Client: I have a 93-residue minibinder against the endoribonuclease YoeB from Staphylococcus pseudintermedius, an RNA-cutting toxin of a bacterial toxin-antitoxin pair.
Target sequence: MGNYSVLIKNSAKNDLKKIKKSLLKEQFSKIIEVLKINPYEASQSFEKLQPKHSARYLRRLNHQHRVVYTVDDEKREVYIFSAWSYYE
Starting binder: SAEKILKHARNVIKFSPELLKEISGDPKLKKKLKKIRKEGLKEIEELIKKGELGEKLKKAVSRFGKQLFELRNEKAFKQDEKDKNNSWKLKFN

Modelled complex:
Amino acid sequence: MGNYSVLIKNSAKNDLKKIKKSLLKEQFSKIIEVLKINPYEASQSFEKLQPKHSARYLRRLNHQHRVVYTVDDEKREVYIFSAWSYYE
Amino acid sequence: SAEKILKHARNVIKFSPELLKEISGDPKLKKKLKKIRKEGLKEIEELIKKGELGEKLKKAVSRFGKQLFELRNEKAFKQDEKDKNNSWKLKFN
Repeated sequence: MGNYSVLIKNSAKNDLKKIKKSLLKEQFSKIIEVLKINPYEASQSFEKLQPKHSARYLRRLNHQHRVVYTVDDEKREVYIFSAWSYYE
Repeated sequence: SAEKILKHARNVIKFSPELLKEISGDPKLKKKLKKIRKEGLKEIEELIKKGELGEKLKKAVSRFGKQLFELRNEKAFKQDEKDKNNSWKLKFN
């Protein structure tokens, strides 16, 4: 059981601004807490994106939006690449 | 409901030019996005004009949105491969 640090890539900076002004703040916070504990937890519609070796993942914010992230297990770091995208 | 589907369509339509601005410095991705926008917007606009506000429109909007999603992530991951120092610690809580 290890704690992960969660970091934001420049690509997601404006997404966070949108989330802070939205009804999605609480769900985003829940996702962050999961990422800190176990970025592979089978919850929140967790999905591994193709190609599998790229270690790219998503979790559901709502019907339209997903949090896309990568994991560096050696450094215990999670990088959020986007959080405001019309995936469906 | 038709109103919910139309709201989603408007959001995705609005997002596509914003994405074009985000990737303006990458000619290959910009060209790819212009093609995706041309085809996706045409399909969505035709469905709305015909009054097809149900599953066909929902599917067209979802397909367009997914294409935008994939292109945006491609840009972000490509940039990360070039410059790993573009991140900072999340302070959201």
How does the starting design sit?

Consultant: Two helices and a C-terminal tail do the work. On helix 1, His8, Asn11, Val12 and Phe15 gather around the target's Tyr86, and Glu18 forms a salt bridge with its Lys18. On helix 3, Phe69 and Phe77 cover Val68 and its neighbors, while Arg72 pairs with Asp15. In the tail, Trp88 and Leu90 pair backbone to backbone with Ile8 and Val6, and Phe92 lies against Ile19, Lys20, Lys25 and Phe28. The structures and the effects on binding alike are computed estimates; no experiment has tested them.

Client: Take S62L/R72E first. Ser62 only grazes the target's Tyr87 and Glu88, but Arg72 hydrogen bonds to the backbone of Ser11 and forms a salt bridge with Asp15. Does S62L/R72E reduce binding to the target?

Consultant: Yes, the predictions have it reducing binding sharply, and the model no longer places the binder reliably. Glu72 would put a negative charge near the negative Asp15, a likely cause, though S62L may contribute. The starting design remains the current lead.

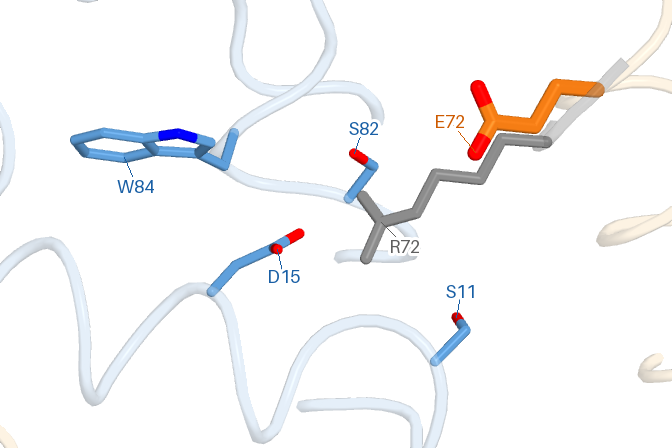
R72E, with the old side chain in gray, the new one in orange and the target's Ser11, Asp15, Ser82 and Trp84 in blue. Each close-up shows one of several predicted models, with close polar atoms joined by dashes; a bond that most other predictions lack is treated as absent in the text.

Client: Next is A76I/W88F. Ala76 has slight contact with the target's Ser11 and Phe81; Trp88 packs on Ile8, Asn10 and Lys13 besides its backbone pairing with Ile8. Does it help or hurt?

Consultant: It helps, by prediction, and becomes the current lead. Ile76 now packs on Ser11 and Phe81, while Phe88 keeps the backbone pairing and touches Ile8 and Lys13. The larger nonpolar side chain at 76 probably suits Phe81, but the two mutations can't be separated. Arg72 loses its Ser11 bond here, yet keeps Asp15.

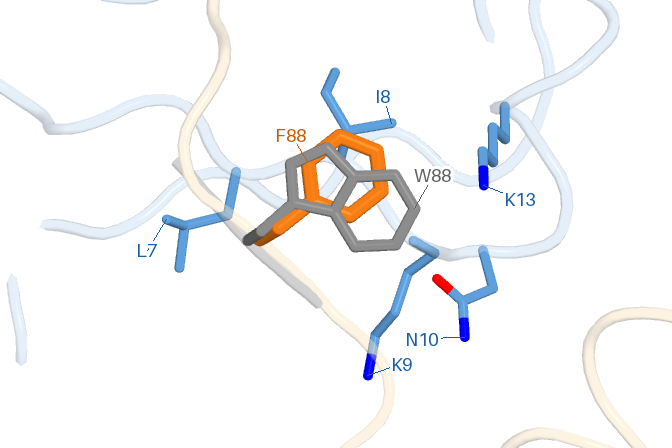
W88F beside the target's Leu7, Ile8, Lys9, Asn10 and Lys13.

Client: Then N11T/I76F. Asn11 packs on the target's Tyr86, and Ile76 on Ser11 and Phe81. Does this design render the binder less effective at binding the target?

Consultant: Yes, less effective, according to the model, so the lead stays. Thr11 still meets Tyr86, and Phe76 even adds Ser82 to its contacts. His8 loses its hydrogen bond to Gln64, but the contacts as a whole don't explain the drop.

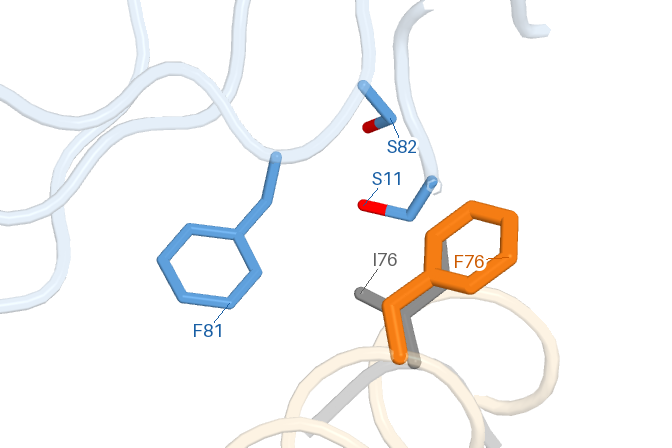
I76F beside the target's Ser11, Phe81 and Ser82.

Client: What about F15R/I76S/F88W? Phe15 packs on the target's Tyr86, Ile76 on Ser11 and Phe81, and Phe88 on Ile8 and Lys13. Does the trio reduce binding?

Consultant: Yes, by a wide margin in the predictions, with no dependable placement of the binder. The current lead is unchanged. Two nonpolar contact residues become polar, which may be the trouble, but nothing here isolates any of the three.

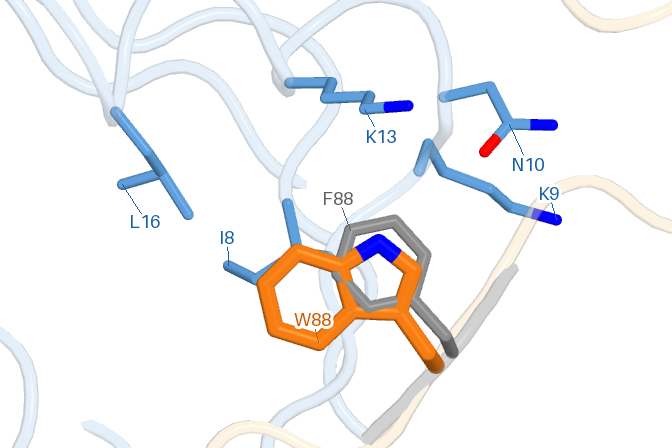
F88W beside the target's Ile8, Lys9, Asn10, Lys13 and Leu16.

Client: Now F69W/R72H. Phe69 packs on the target's Val68, Ser85 and Tyr87, and Arg72 holds Asp15. Does that help or hurt?

Consultant: It hurts, and the predicted loss is large; the lead stands. Trp69 contacts Leu58, Val68 and Tyr87, so that position remains occupied. His72 has no steady contact, and the missing salt bridge to Asp15 is a plausible reason.

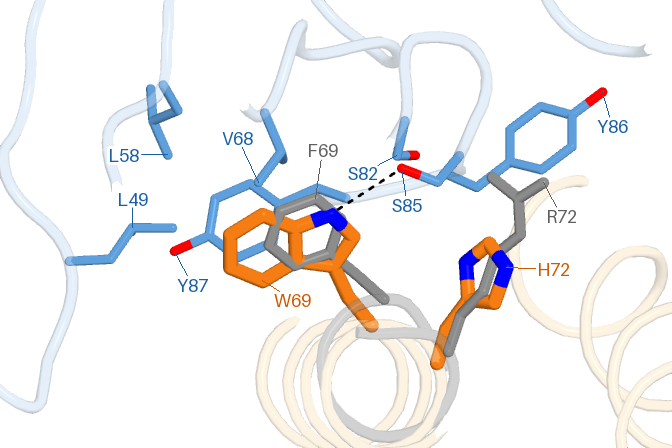
F69W and R72H beside the target's Leu49, Leu58, Val68, Ser82, Ser85, Tyr86 and Tyr87.

Client: Consider K28E/F88Y/F92Y. Lys28 has no steady contact, Phe88 packs on the target's Ile8 and Lys13, and Phe92 covers Ile19, Lys20, Lys25 and Phe28. Is the binder less effective with these?

Consultant: No, about equally effective as modelled, so the current lead is kept. Glu28 still touches nothing steadily, Tyr88 keeps Ile8 but not Lys13, and Tyr92 keeps only Phe28. The contacts don't show why these losses carry no predicted cost.

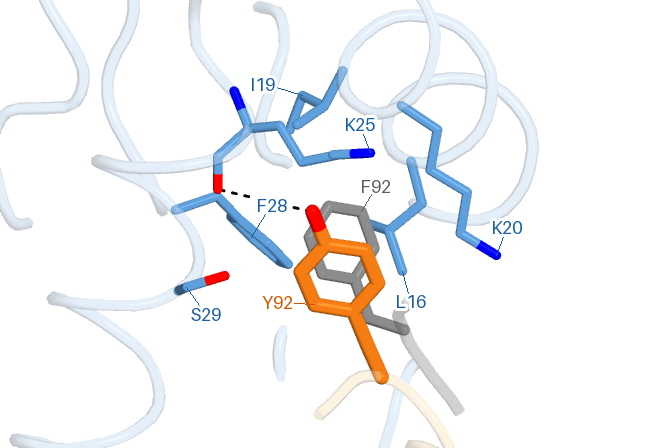
F92Y beside the target's Leu16, Ile19, Lys20, Lys25, Phe28 and Ser29.

Client: Next, H8L/P17K/F88V. In the lead, His8 hydrogen bonds to the target's Gln64 and packs on Gln64 and Glu88; Pro17 touches nothing steadily; Phe88 packs on Ile8 and Lys13. Does this design reduce binding?

Consultant: No, it is predicted to increase it, and it takes over as the current lead. Leu8 packs on Gln64 and Tyr86, Lys17 remains without contact, and Val88 keeps just the backbone pairing with Ile8. Leucine's nonpolar side chain may suit the aromatic Tyr86, though the gain belongs to all three mutations together. Phe15 also reaches Trp84, and Arg72 regains the Ser11 backbone.

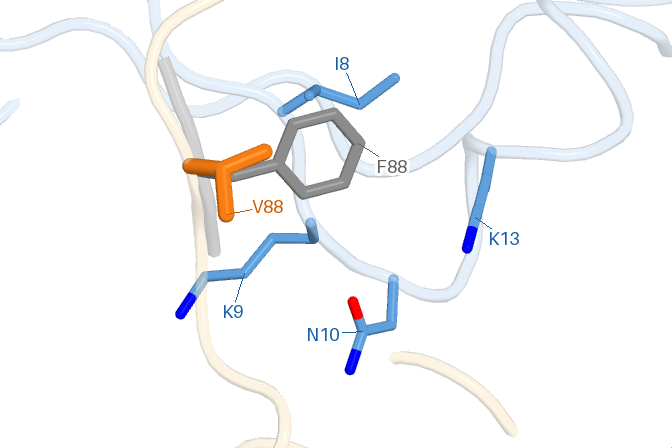
F88V beside the target's Ile8, Lys9, Asn10 and Lys13.

Client: How about N11D/I76A/V88W? Asn11 packs on the target's Tyr86, Ile76 on Ser11 and Phe81, and Val88 offers only its backbone pairing. Help or hurt?

Consultant: Hurts, in the model's estimate, and the lead holds. Asp11 still meets Tyr86, and Trp88 gains Ile8, Asn10 and Lys13, including a hydrogen bond to Asn10. Ala76, however, has only slight contact left. That lost nonpolar surface may outweigh the gains at 88, though the mutations aren't isolated.

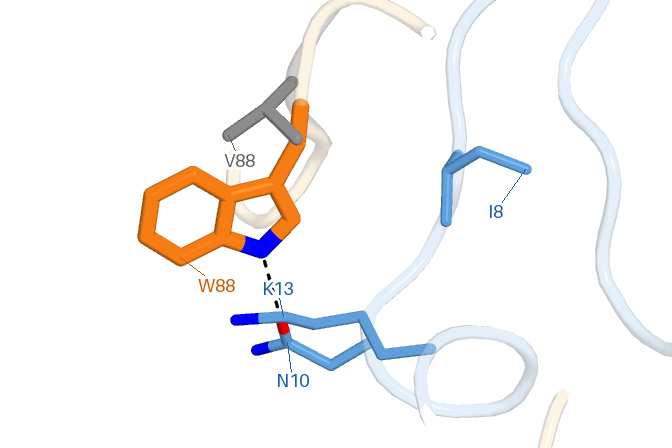
V88W beside the target's Ile8, Asn10 and Lys13.

Client: And F69E/N73R? Phe69 now packs on the target's Leu49, Val68, Ser85 and Tyr87; Asn73 lightly touches Leu49, Val68 and Ser82. Does this render the binder less effective?

Consultant: Yes, far less effective by prediction; the current lead remains. Glu69 keeps Ser85 and Tyr87 and hydrogen bonds to the backbone of Tyr86, but loses Leu49 and Val68. Arg73 packs on Val68 close to the target's Arg66. Lost nonpolar contact and like charges both fit the result.

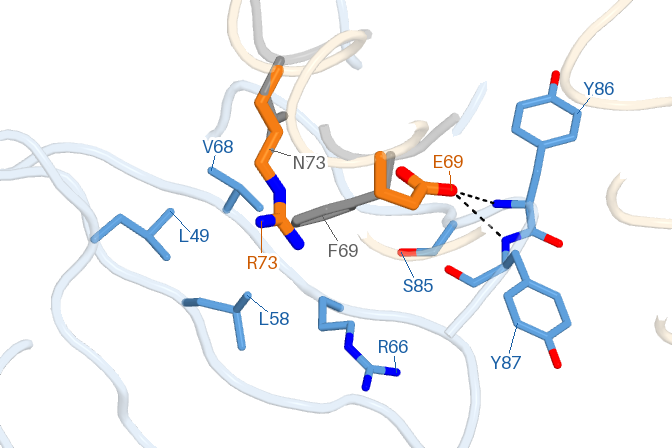
F69E and N73R beside the target's Leu49, Leu58, Arg66, Val68, Ser85, Tyr86 and Tyr87.

Client: Let me try R72Y/V88D. Arg72 hydrogen bonds to the backbones of the target's Ser11 and Trp84 and pairs with Asp15; Val88 pairs with the Ile8 backbone. Does it reduce binding?

Consultant: Yes, a large predicted reduction, again without a trustworthy pose. The lead is untouched. Tyrosine has no positive charge to offer Asp15, which probably matters, but V88D could share the blame.

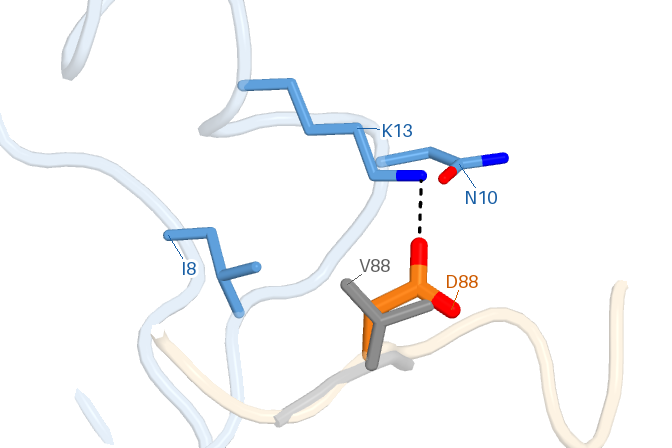
V88D beside the target's Ile8, Asn10 and Lys13.

Client: A gentler swap at 72, then: R72K/N86I/L90V. Arg72 has the contacts just described, Asn86 pairs with the backbone of the target's Asn10, and Leu90 pairs with Val6 while packing on Val6 and Ile32. Help or hurt?

Consultant: It hurts, with a large drop expected, so the lead stays. Lys72 keeps Asp15 and the Trp84 backbone but not Ser11. Ile86 has no steady contact, and Val90 packs on Ile8 instead. Losing the backbone pairings at 86 and 90 is a likely factor, so this isn't a clean test of lysine.

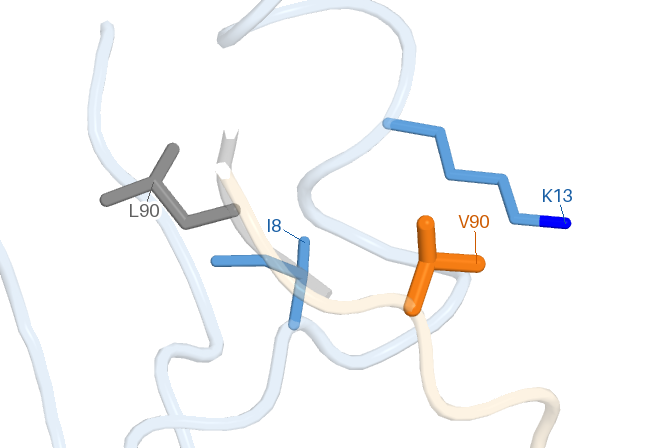
L90V beside the target's Ile8 and Lys13, with the old binder laid onto the new pose.

Client: What of K66Y/F92L? Lys66 only brushes the target's Tyr86 and Tyr87, and Phe92 covers Ile19, Lys20, Lys25 and Phe28. Is the binder less effective?

Consultant: Yes, much less effective in the predictions, and the current lead survives. Tyr66 lightly touches the target's Arg66, while Leu92 shifts to Ile8, Phe28 and Ile32. Leu8 also loses Tyr86. Leucine lacks phenylalanine's aromatic ring, which may matter, but the contacts don't settle it.

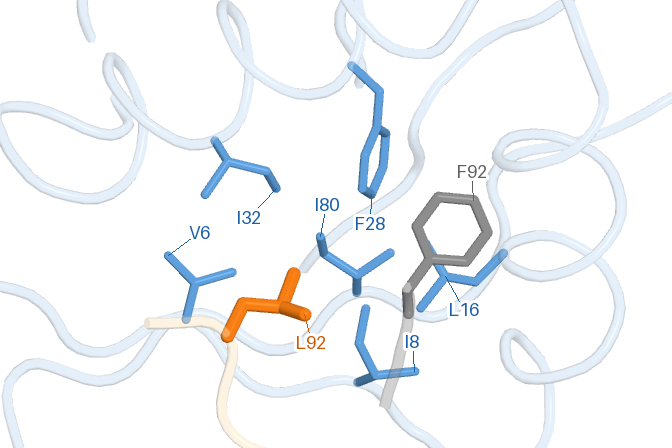
F92L beside the target's Val6, Ile8, Leu16, Phe28, Ile32 and Ile80, with the old binder laid onto the new pose.

Client: Now K75Y/N86S. Lys75 has no steady contact, and Asn86 pairs backbone to backbone with the target's Asn10. Does this design reduce binding?

Consultant: No, the model expects an increase, and this is the new current lead. Tyr75 still has no steady contact and Ser86 keeps the same pairing. The visible gain is next door: binder Asn85 now hydrogen bonds to Ser11 and to the backbones of Asn10 and Ser11. Those bonds may account for the improvement, but neither mutation can be credited alone.

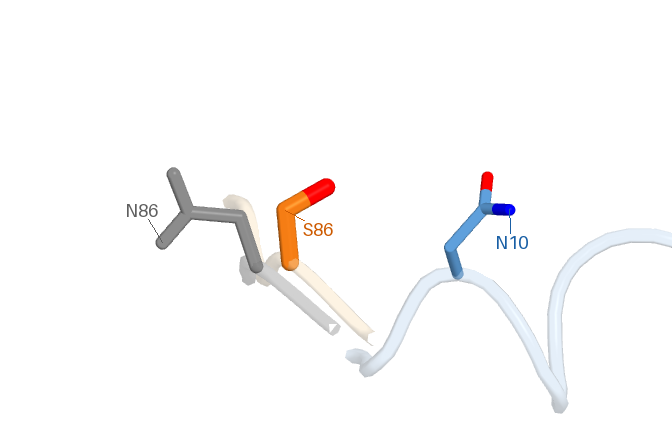
N86S beside the target's Asn10.

Client: From there, N11W/F77V. Asn11 packs on the target's Tyr86; Phe77 packs on Arg56, Val68, Thr70 and Phe81. Help or hurt?

Consultant: Hurts, and heavily, by prediction; the lead is kept. Trp11 reaches Gln64 and Tyr86, but Leu8, Val12 and Phe15 all lose Tyr86. Val77 touches only Arg56, probably because it is smaller than phenylalanine. Either mutation could be responsible.

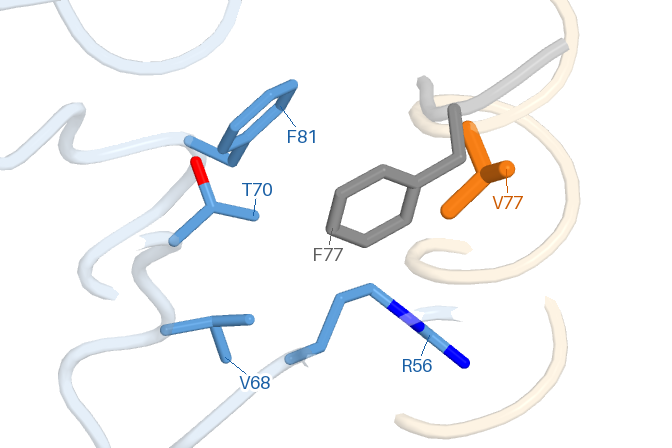
F77V beside the target's Arg56, Val68, Thr70 and Phe81.

Client: N73T/I76R/N85A next. Asn73 makes slight contacts, Ile76 packs on the target's Ser11 and Phe81, and Asn85 has its bonds to Lys9, Asn10 and Ser11. Less effective?

Consultant: Yes, far less effective as computed, so the lead doesn't move. Arg76 gains a salt bridge with Asp15 and hydrogen bonds to the backbones of Ser11 and Phe81. Thr73 only grazes Val68, and Ala85 has no steady contact. Alanine's side chain can't hydrogen bond, which may explain part of the loss.

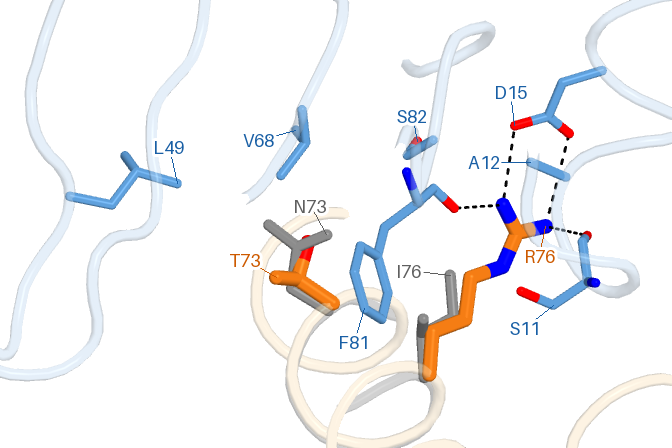
I76R and N73T beside the target's Ser11, Ala12, Asp15, Leu49, Val68, Phe81 and Ser82.

Client: Something milder: I76L/N85D, at the same Ser11 and Phe81 contacts and the same Asn85 bonds. Does it reduce binding?

Consultant: Yes, a plain reduction is predicted, and the current lead stands. Leu76 packs on the same two residues. Asp85 keeps only its backbone hydrogen bond to Lys9, losing Asn10 and Ser11. Those lost bonds are the likelier explanation, though I76L isn't cleared.

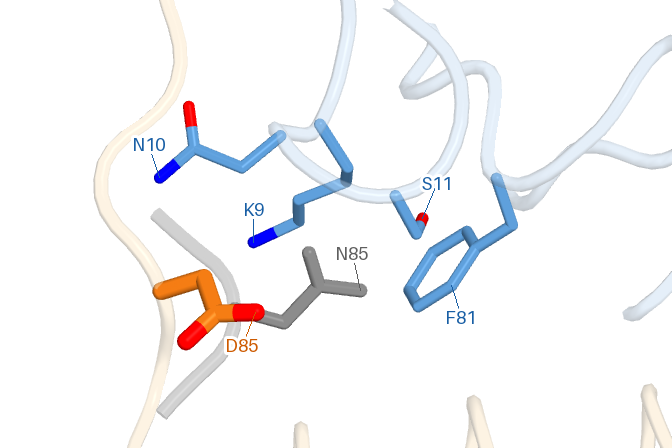
N85D beside the target's Lys9, Asn10, Ser11 and Phe81.

Client: And F77R/E81Q? Phe77 packs on the target's Arg56, Val68, Thr70 and Phe81, while Glu81 lightly touches Arg56. Help or hurt?

Consultant: It hurts, according to the predictions, and the lead remains. Arg77 touches only Arg56, a residue of like charge, and Gln81 has no steady contact. Replacing a nonpolar side chain with a positive one beside Arg56 is a reasonable suspect.

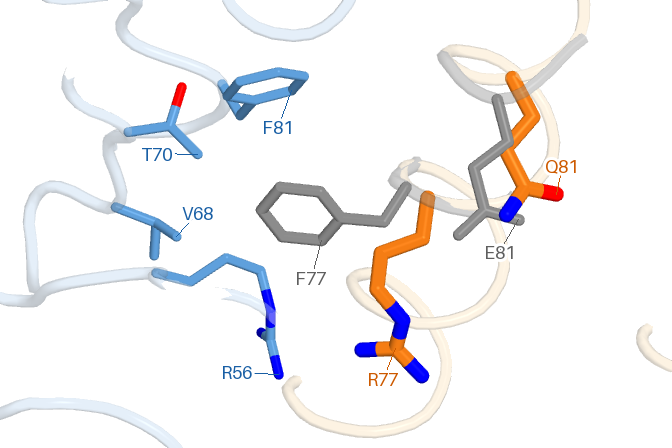
F77R and E81Q beside the target's Arg56, Val68, Thr70 and Phe81.

Client: F69L/S86Y, then. Phe69 packs on the target's Val68, Ser85 and Tyr87, and Ser86 pairs with the Asn10 backbone. Does it render the binder less effective?

Consultant: Yes, much less effective in the model; no change of lead. Leu69 contacts Ser85 and Tyr86 but loses Val68 and Tyr87, perhaps for want of an aromatic ring. The binder's new Tyr86 keeps its pairing and packs on Asn10, yet neighboring Asn85 loses Lys9 and the Asn10 backbone.

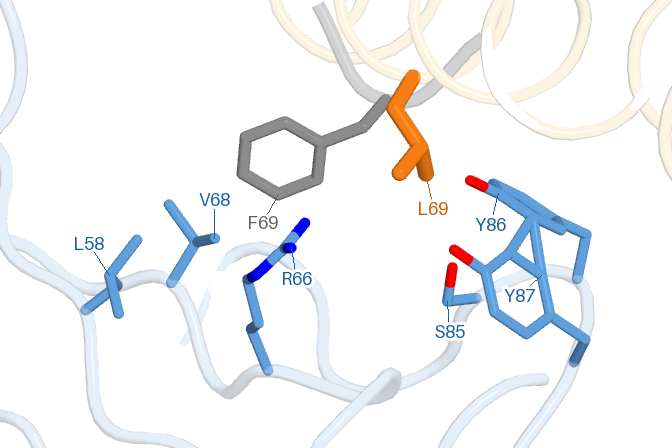
F69L beside the target's Leu58, Arg66, Val68, Ser85, Tyr86 and Tyr87.

Client: Then E18Q/V88P. Glu18 has its salt bridge with the target's Lys18, and Val88 its backbone pairing with Ile8. Does this one reduce binding?

Consultant: Yes, it is predicted to, and the lead is retained. Gln18 still hydrogen bonds to Lys18, but without a charge. Pro88 loses the Ile8 pairing, which Leu90 takes up instead, and Asn85 loses Lys9. Proline's backbone lacks the NH other residues have, a likely handicap in a paired strand.

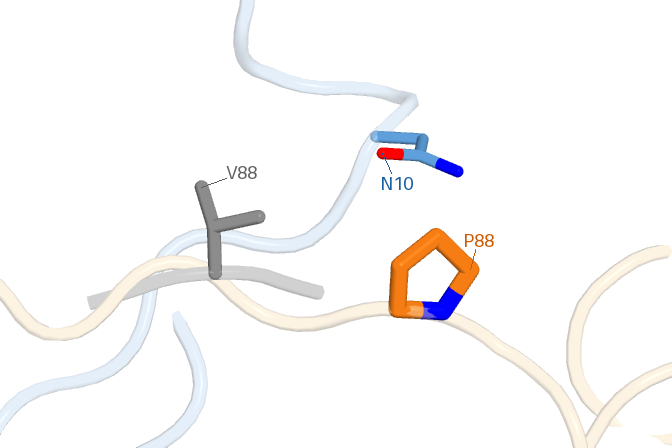
V88P beside the target's Asn10, with the old binder laid onto the new pose.

Client: So which design finishes on top?

Consultant: The one that brought in K75Y/N86S, carrying A76I, H8L, P17K and W88V from earlier steps. It is predicted to bind far better than the start.
Final binder: SAEKILKLARNVIKFSKELLKEISGDPKLKKKLKKIRKEGLKEIEELIKKGELGEKLKKAVSRFGKQLFELRNEYIFKQDEKDKNSSVKLKFN

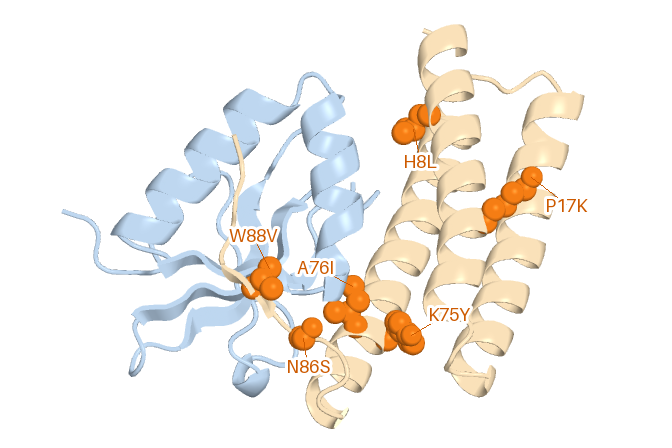
The whole final complex, with the target in pale blue, the binder in pale orange and the side chains that differ from the start as orange spheres.

Client: What does this target want from a binder, then?

Consultant: The predictions favor an arginine at 72, facing Asp15: Glu, His, Tyr and Lys all fall far behind, though always alongside other mutations. They favor phenylalanine at 69 and 77, against the patch around Val68; Trp, Glu and Leu lose at 69, and Val and Arg at 77. Position 76 seems to want a mid-sized nonpolar side chain, with isoleucine best so far. Around the target's Tyr86, Leu8 and Phe15 fit well, and no replacement for Asn11 has paid off.

In the tail, backbone pairing looks more important than bulk. Val88 does well with its pairing alone, while Asp and Pro appear in losing designs. Ser86 works through its backbone, and Asn85 is best left able to hydrogen bond near Ser11. Leu90 is worth keeping, and 92 looks safer aromatic: Tyr holds level, while Leu sits in a much weaker design. Avoid negative charge near Asp15, positive charge near Arg56 or Arg66, and polar swaps in the nonpolar patch. Most of these mutations were tested in company, so treat each lesson as a leaning, not a rule.